The target was a DUF4429 domain-containing protein from Schumannella, or possibly one domain of it.

Target sequence: MSYTEFTLAGDHQHAMNVVGSTIVGLGFRAQIQPDGEHRFSRGDLQSSVMVGGIAGSRFYVEFDVLFGTDAAGNLTARIQRGSRSLFKGGRLGVGQADDAFEQIVNAVGAATTQAGIYLGATAE

Starting minibinder: QKKITKEEFEENFEKFLKSFRNYLKSQLKEQKKDSDDEEIEELLEAIMKRYRKYMEKRMEERYEEYLKAQ

Modelled complex:
């Protein structure tokens, strides 16, 4: 499962707020999981199943954000796919999830750059 | 070159956990508006205990990676 991890300078709460508000601004709902991961989701799983096909822009997607720190004390924000990503659309559903992931990564990169805290990102 | 010691890395980790706790508390209050402060603190404590355990493992891995990059 691929992920992108941002390394961010400055106050940790500010950096976490920039990341979180950017993702919410793209239309995602935020929910804290029992293990502390931030789950962001968009779309409607019920509607995707009930239509018997592709629900278009209502495709359910989810991503998790894991906050941490590096050796130097910078905030790290790892954005990775959630465990309940929709797979019923086959190749089309995978493409829509990939597009959403790219949208989030690009938006977070732009917002953290605009805020002056972006130090770098790694992807695997 | 100056290396970040394990103690310095652990200090940075503790500073992060303090900031993360404050961030989580504000997020939980927003998401759990029907919960009182005592319920929020109980949930926060449980989450922080789990998150610390998980992040300690990642901290060990991350410090080893840092040493190899030196």
């Amino acid at each position: 499962m691929s992920y992108t991890e941002f390394t961010l300078a400055g106050d940790h709460q500010h950096a976490m707020n920039v990341v979180g508000s950017t993702i919410v601004g793209l239309g995602f709902r935020a929910q804290i999981q029992p293990d502390g991961e931030h789950r962001f989701s968009r779309g409607d799983l019920q509607s995707s199943v009930m239509v018997g096909g592709i629900a278009g822009s209502r495709f359910y997607v989810e991503f998790d954000v894991l906050f941490g720190t590096d050796a130097a004390g910078n905030l790290t924000a790892r954005i990775q796919r959630g465990s309940r990503s929709l797979f019923k659309g086959g190749r089309l559903g995978v493409g829509q999830a990939d597009d959403a992931f790219e949208q989030i990564v690009n938006a977070v990169g732009a917002a953290t750059t605009q805020a002056g805290i972006y130090l770098g990102a790694t992807a695997e | 070159q100056k290396k970040i010691t394990k103690e310095e890395f652990e200090e940075n980790f503790e500073k992060f956990l303090k900031s993360f706790r404050n961030y989580l508390k504000s997020q939980l209050k927003e998401q759990k508006k029907d919960s009182d402060d005592e319920e929020i603190e109980e949930l926060l404590e449980a989450i922080m205990k789990r998150y610390r355990k998980y992040m300690e493992k990642r901290m060990e891995e991350r410090y080893e990676e840092y040493l190899k990059a030196q």

All structures and binding outcomes here were predicted from modelled interfaces rather than measured.

The first variant made the binder edits N22G and Y54L. N22 had grazed target Q13, and Y54 had rested on target L66. Computed binding went up, and this variant became the parent. L54 only brushed target D35, E37 and L66, but neighbouring binder M55 now reached L66, so the smaller side chain may have let the second helix settle closer.

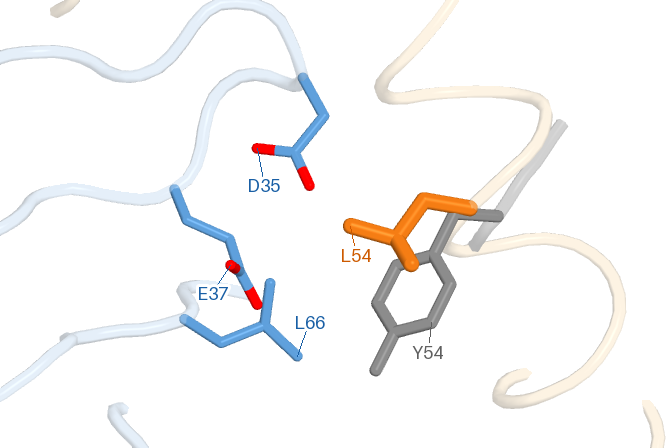
Y54L near target D35, E37 and L66, with the old side chain gray, the new one orange and target residues blue. Dashes in these pictures mark polar contacts in a single prediction; the discussion ignores those that don't recur across predictions.

Next came F16H and R58M. F16 had covered target H12, F67, G68, T69 and L75, while R58 lay on target L66, close to the positively charged R78. The modelled interaction got stronger, and both edits were carried forward. H16 hydrogen-bonded to target H12, and M58 kept the L66 contact without the charge. The new bond, relief of repulsion, or both could have helped.

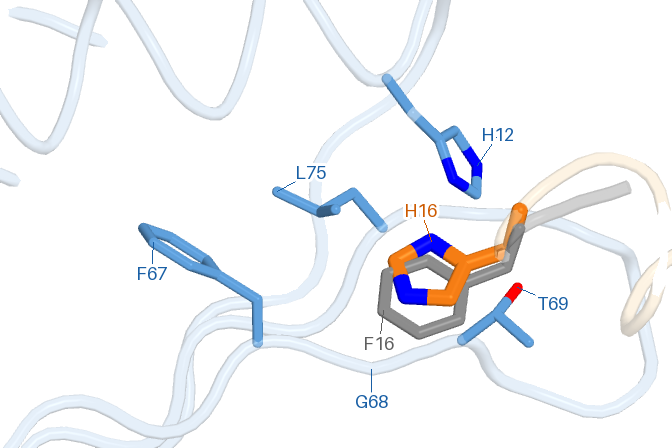
F16H beside target H12, F67, G68, T69 and L75.

N12Y, Y23N and R62H were tried together. N12 had hydrogen-bonded to the target's A71 backbone, Y23 had covered target M16, N17 and H38, and R62 had made a salt bridge to target E5 and hydrogen bonds to T69 and T76. The combination was predicted to be severely damaging. No reliable pose emerged, perhaps because several anchors changed at once.

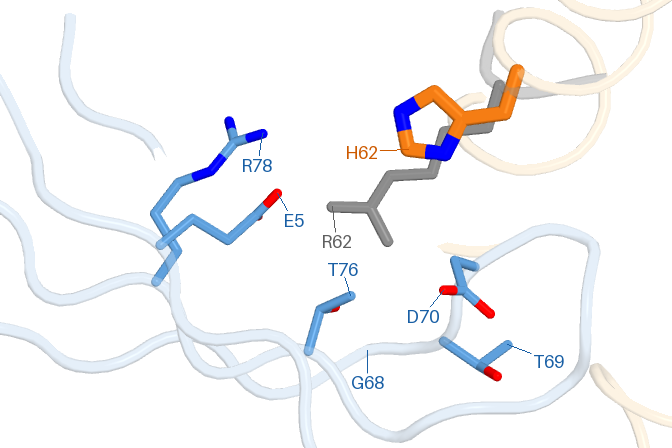
R62H overlaid on the parent's pose, near target E5, T69, T76 and R78.

I4M and I47W replaced isoleucines that touched target A71 and A72, and target P34, respectively. Computed binding fell sharply. M4 barely reached the alanines, while W47 spread over target I32, Q33 and P34, and binder L28 lost I32. The bulky ring may have displaced its neighbours, though the loosened position 4 could also account for the drop.

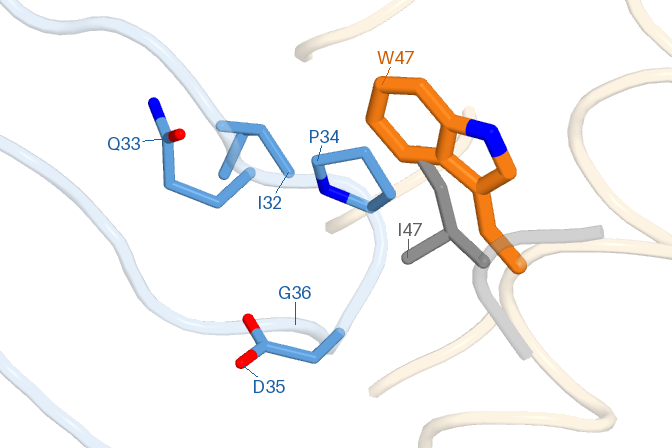
I47W beside target I32, Q33 and P34.

S19A and L24A shortened a serine skimming target H12, Q13 and M16 and a leucine lying on target I32. The pair was predicted to be tolerated, and the parent stayed. A19 met H12 while A24 nearly let go of I32, so a small gain may have offset a small loss.

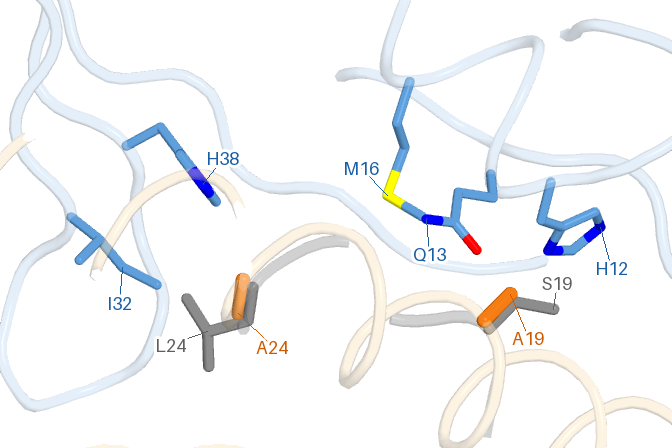
S19A and L24A with target H12, Q13, M16 and I32.

S19Q changed the same serine, alongside M58E at the methionine on target L66. The modelled interaction was essentially unchanged. Q19 hydrogen-bonded to the backbone of target H12 and Q13, and E58 paired with target R78, but binder positions 54 and 58 both came off L66. The polar gains perhaps only repaid the lost packing.

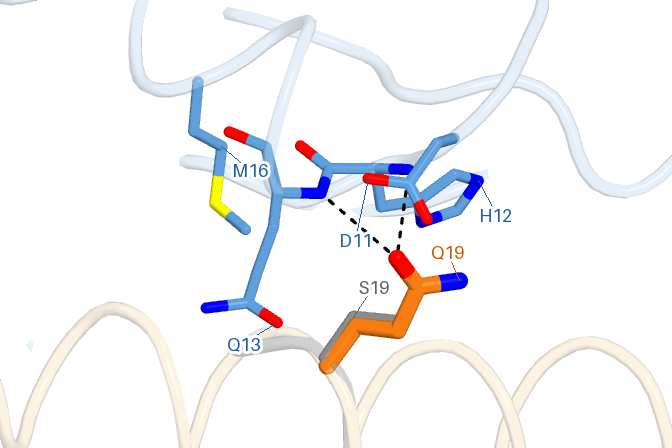
S19Q near target D11, H12, Q13 and M16.

The following variant combined F9I, S19D and R50W. F9 had sat on target A71, S19 lightly by target H12, and R50 on target P34 and D35. It was predicted to bind far worse. I9 and W50 hardly touched their partners, binder I4 lost A71, and D19 approached the like charge of target D11. Repulsion and a looser hold on A71 were both plausible causes.

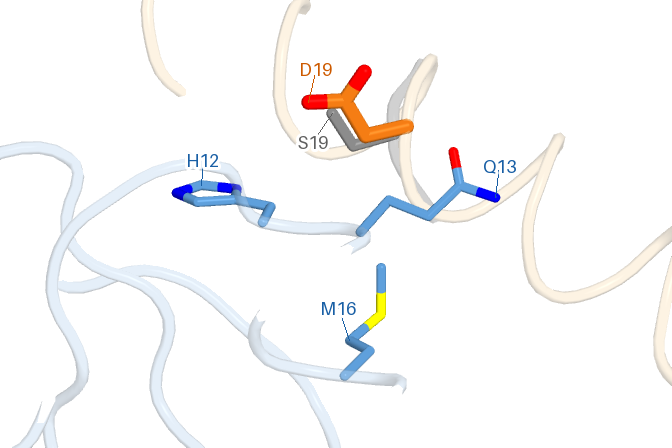
S19D near target H12, Q13 and M16.

I4T and H16F altered the isoleucine on target A71 and A72 and the histidine bonded to target H12. This was expected to be a weaker binder. T4 hydrogen-bonded to the A71 backbone but lost A72. F16 regained target F67 and L75 without the H12 bond, and binder F20, I47 and R50 lost contacts around target P34 and G36, suggesting a shifted fit.

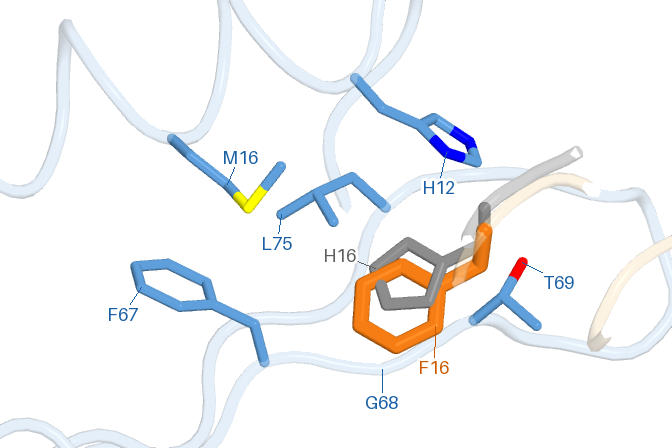
H16F among target H12, F67, G68, T69 and L75.

K2H, F9A and R62K followed. K2 had no lasting target contact, F9 touched target A71, and R62 bridged to target E5 and bonded to T69 and T76. The set was predicted to be advantageous and became the parent. H2 stayed free, A9 still touched A71, and K62 kept the salt bridge but not the hydrogen bonds. Binder N12 gained a bond to the target's A72 backbone, possibly because the smaller residue 9 let that loop approach.

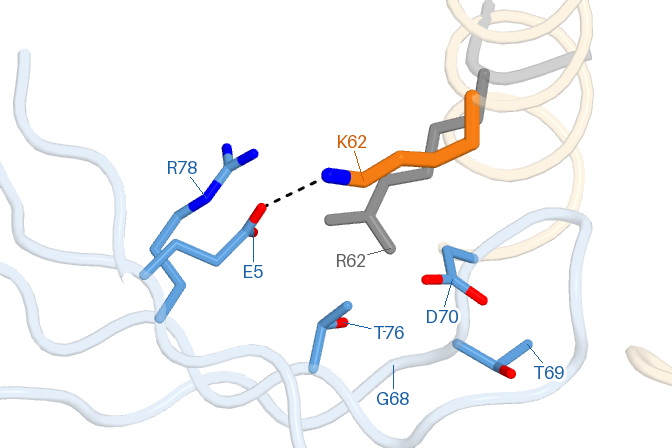
R62K near target E5, T69, T76 and R78.

I4L and A9D both changed residues resting on target A71, with I4 also on A72. The modelled interaction got much weaker. L4 disengaged, D9 barely met A71, and binder N12 lost its A72 bond while binder Y66 lost A71. This alanine-tipped loop probably suited neither a differently branched side chain nor a charge, though their effects were not separated.

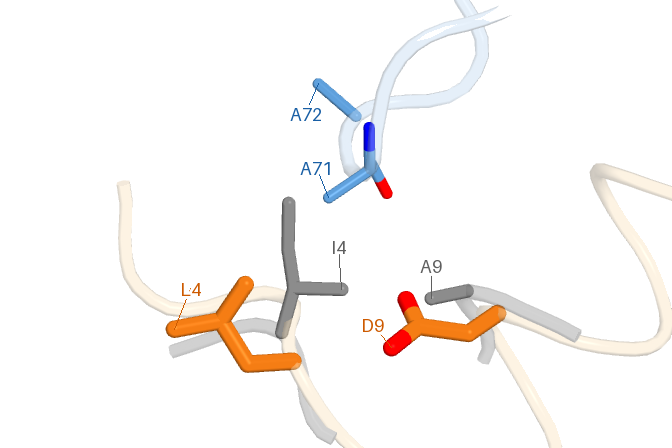
I4L and A9D beside target A71 and A72.

The next edits were I4T, R50L and M55V, at residues touching the target's A71 and A72, P34, and L66, respectively. Computed binding went down. L50 covered P34 and D35, but T4 held only A71 and V55 scarcely reached L66. Shortening those two nonpolar side chains may have cost more than was gained.

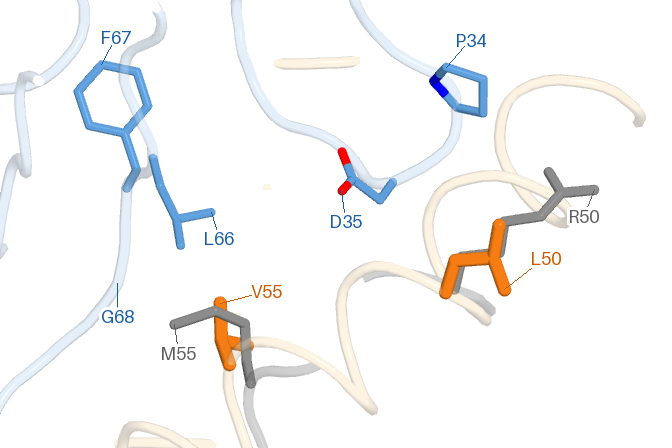
R50L and M55V near target P34, D35, L66 and F67.

I4V and L54M changed the residue on target A71 and A72 and another on target L66. Computed binding held level, and neither edit was kept. V4 retained both alanines, suggesting that a nonpolar, beta-branched shape mattered there, while M54 moved toward target D35.

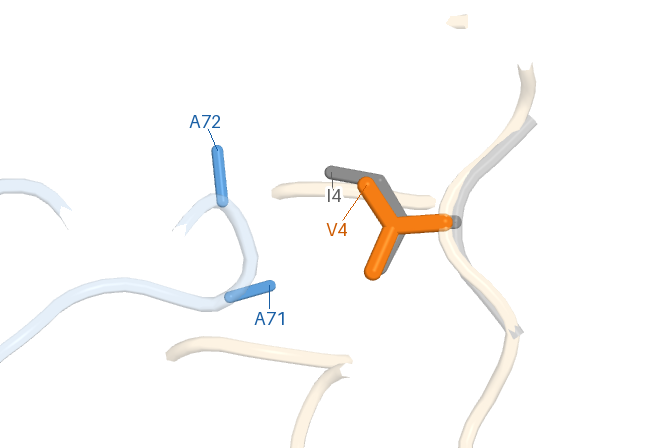
I4V beside target A71 and A72.

A9F and H16F restored the starting phenylalanines in place of the alanine on target A71 and the histidine bonded to target H12. The variant was predicted to bind worse. The rings reached additional target residues, including D70, F67 and L75, but the H12 bond and binder N12's bond to A72 disappeared. Those hydrogen bonds seemed to be worth more than the extra coverage.

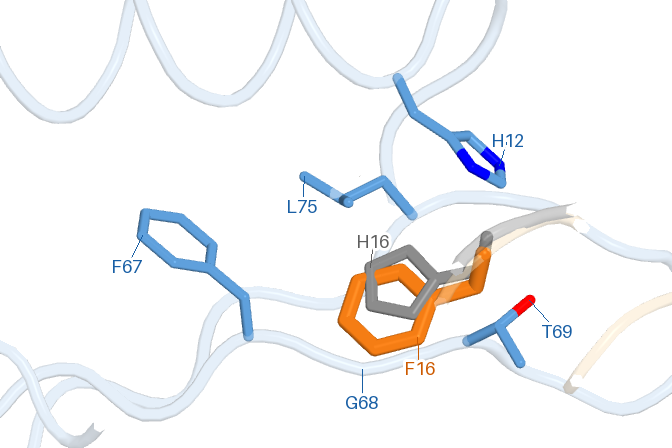
H16F against target H12, F67, G68, T69 and L75.

S19I and L54F enlarged the serine near target H12 and the leucine on target L66. The edits were predicted to be tolerated, without displacing the parent. I19 lay against target H12 and Q13, and F54 kept L66, so both sites apparently had room to spare.

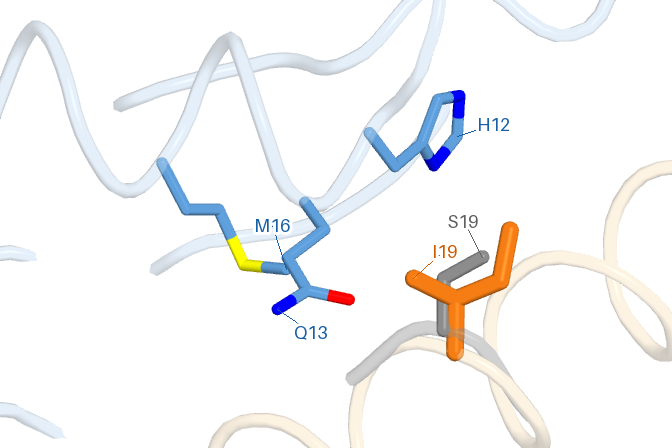
S19I near target H12, Q13 and M16.

Y23F came with R50W. Y23 had spanned target M16, N17, H38 and F67, and R50 had touched target P34. The modelled interaction stayed about the same. F23 kept all these partners, implying that the hydroxyl was dispensable, and W50 shifted to target D35. That made R50W an unlikely sole cause of the earlier drop with F9I and S19D.

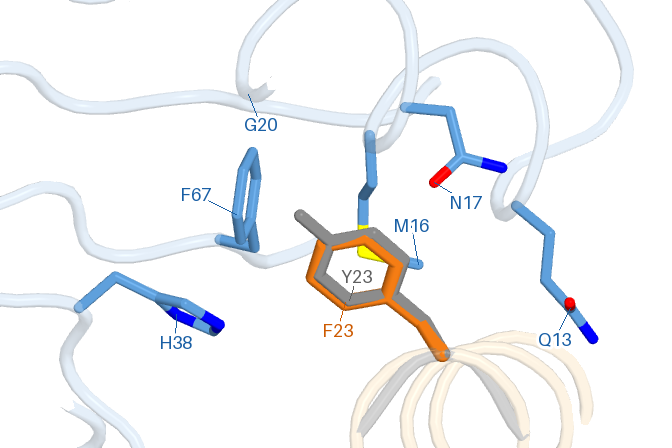
Y23F against target M16, N17, H38 and F67.

L24H and I47K replaced the nonpolar residues on target I32 and P34, respectively. This was expected to be a much weaker binder, and it could not be placed on the target with confidence. Since alanine had been tolerated at 24, the likelier problem was polarity or charge against a hydrophobic patch, rather than loss of the leucine.

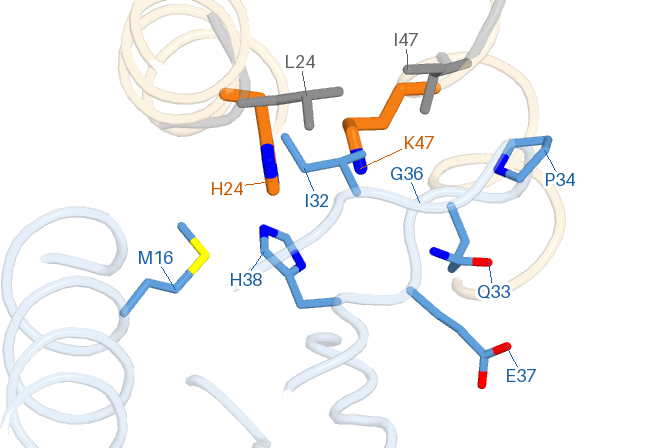
L24H and I47K overlaid on the parent's pose, near target I32, Q33 and P34.

S19T and L54N revisited the residues by target H12 and L66. Computed binding barely moved. T19 touched target H12 and Q13, and N54 merely brushed target D35, again suggesting that neither position carried much of the interface.

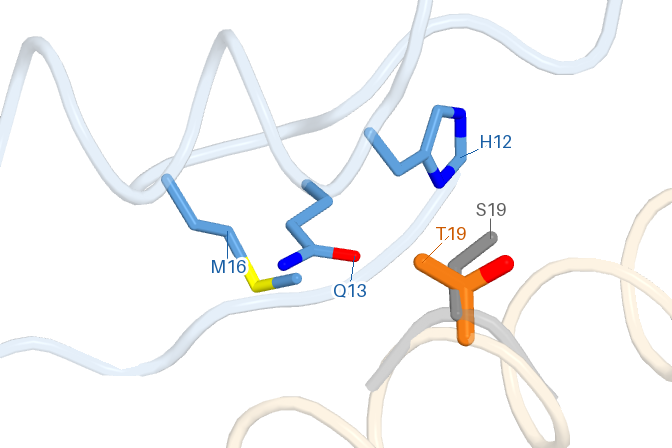
S19T near target H12, Q13 and M16.

L28V and Y66E changed a leucine on target I32 and a tyrosine on target A71. The pair was predicted to be damaging. V28 hardly reached I32 and E66 had no stable partner, so lost packing at either end of the interface may have been responsible.

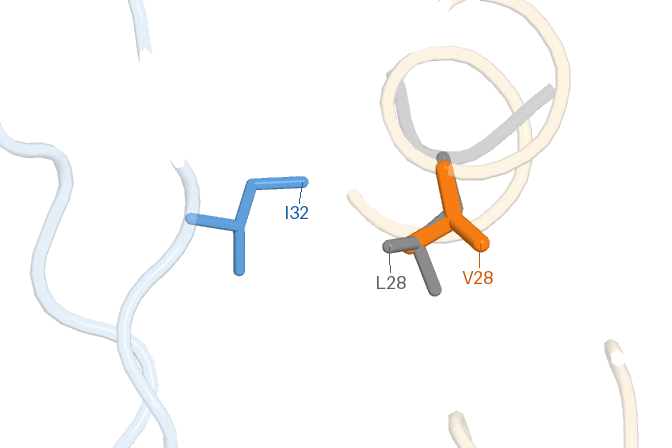
L28V beside target I32.

The best design was therefore the parent carrying K2H, F9A, F16H, N22G, Y54L, R58M and R62K. It had a confidently modelled interface and was predicted to bind far better than the start.

Final sequence: QHKITKEEAEENFEKHLKSFRGYLKSQLKEQKKDSDDEEIEELLEAIMKRYRKLMEKMMEEKYEEYLKAQ

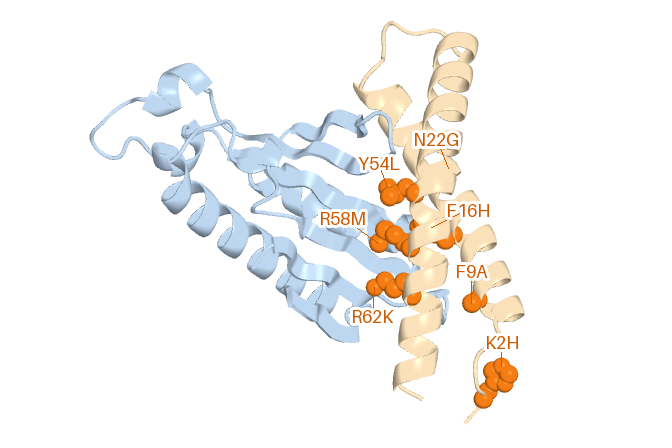
The final complex, with the target pale blue, the binder pale orange and side chains differing from the start as orange spheres.

Although the edits always came in groups, the predictions favored a fairly consistent pattern. The target's A71–A72 loop was best served by isoleucine or valine at binder position 4, alanine at 9, a hydrogen-bonding N12 and an aromatic Y66. Histidine was favored at 16, opposite target H12, with aromatic rings at 20 and 23 over target M16, H38 and F67. Binder L28 and I47 supplied nonpolar cover for target I32 and P34, as M55 and M58 did for target L66. Binder Q31 and Y51 bonded to the target backbone, and a positive residue at 62 paired with target E5. Positions 19, 50 and 54 were comparatively permissive.

The predictions argued against leucine, methionine or threonine at 4, acidic residues at 9, 19 or 66, bulk or charge at 47, and polar replacements at 23 or 24. Overall they favored close nonpolar fit and well-placed hydrogen bonds over simply larger side chains.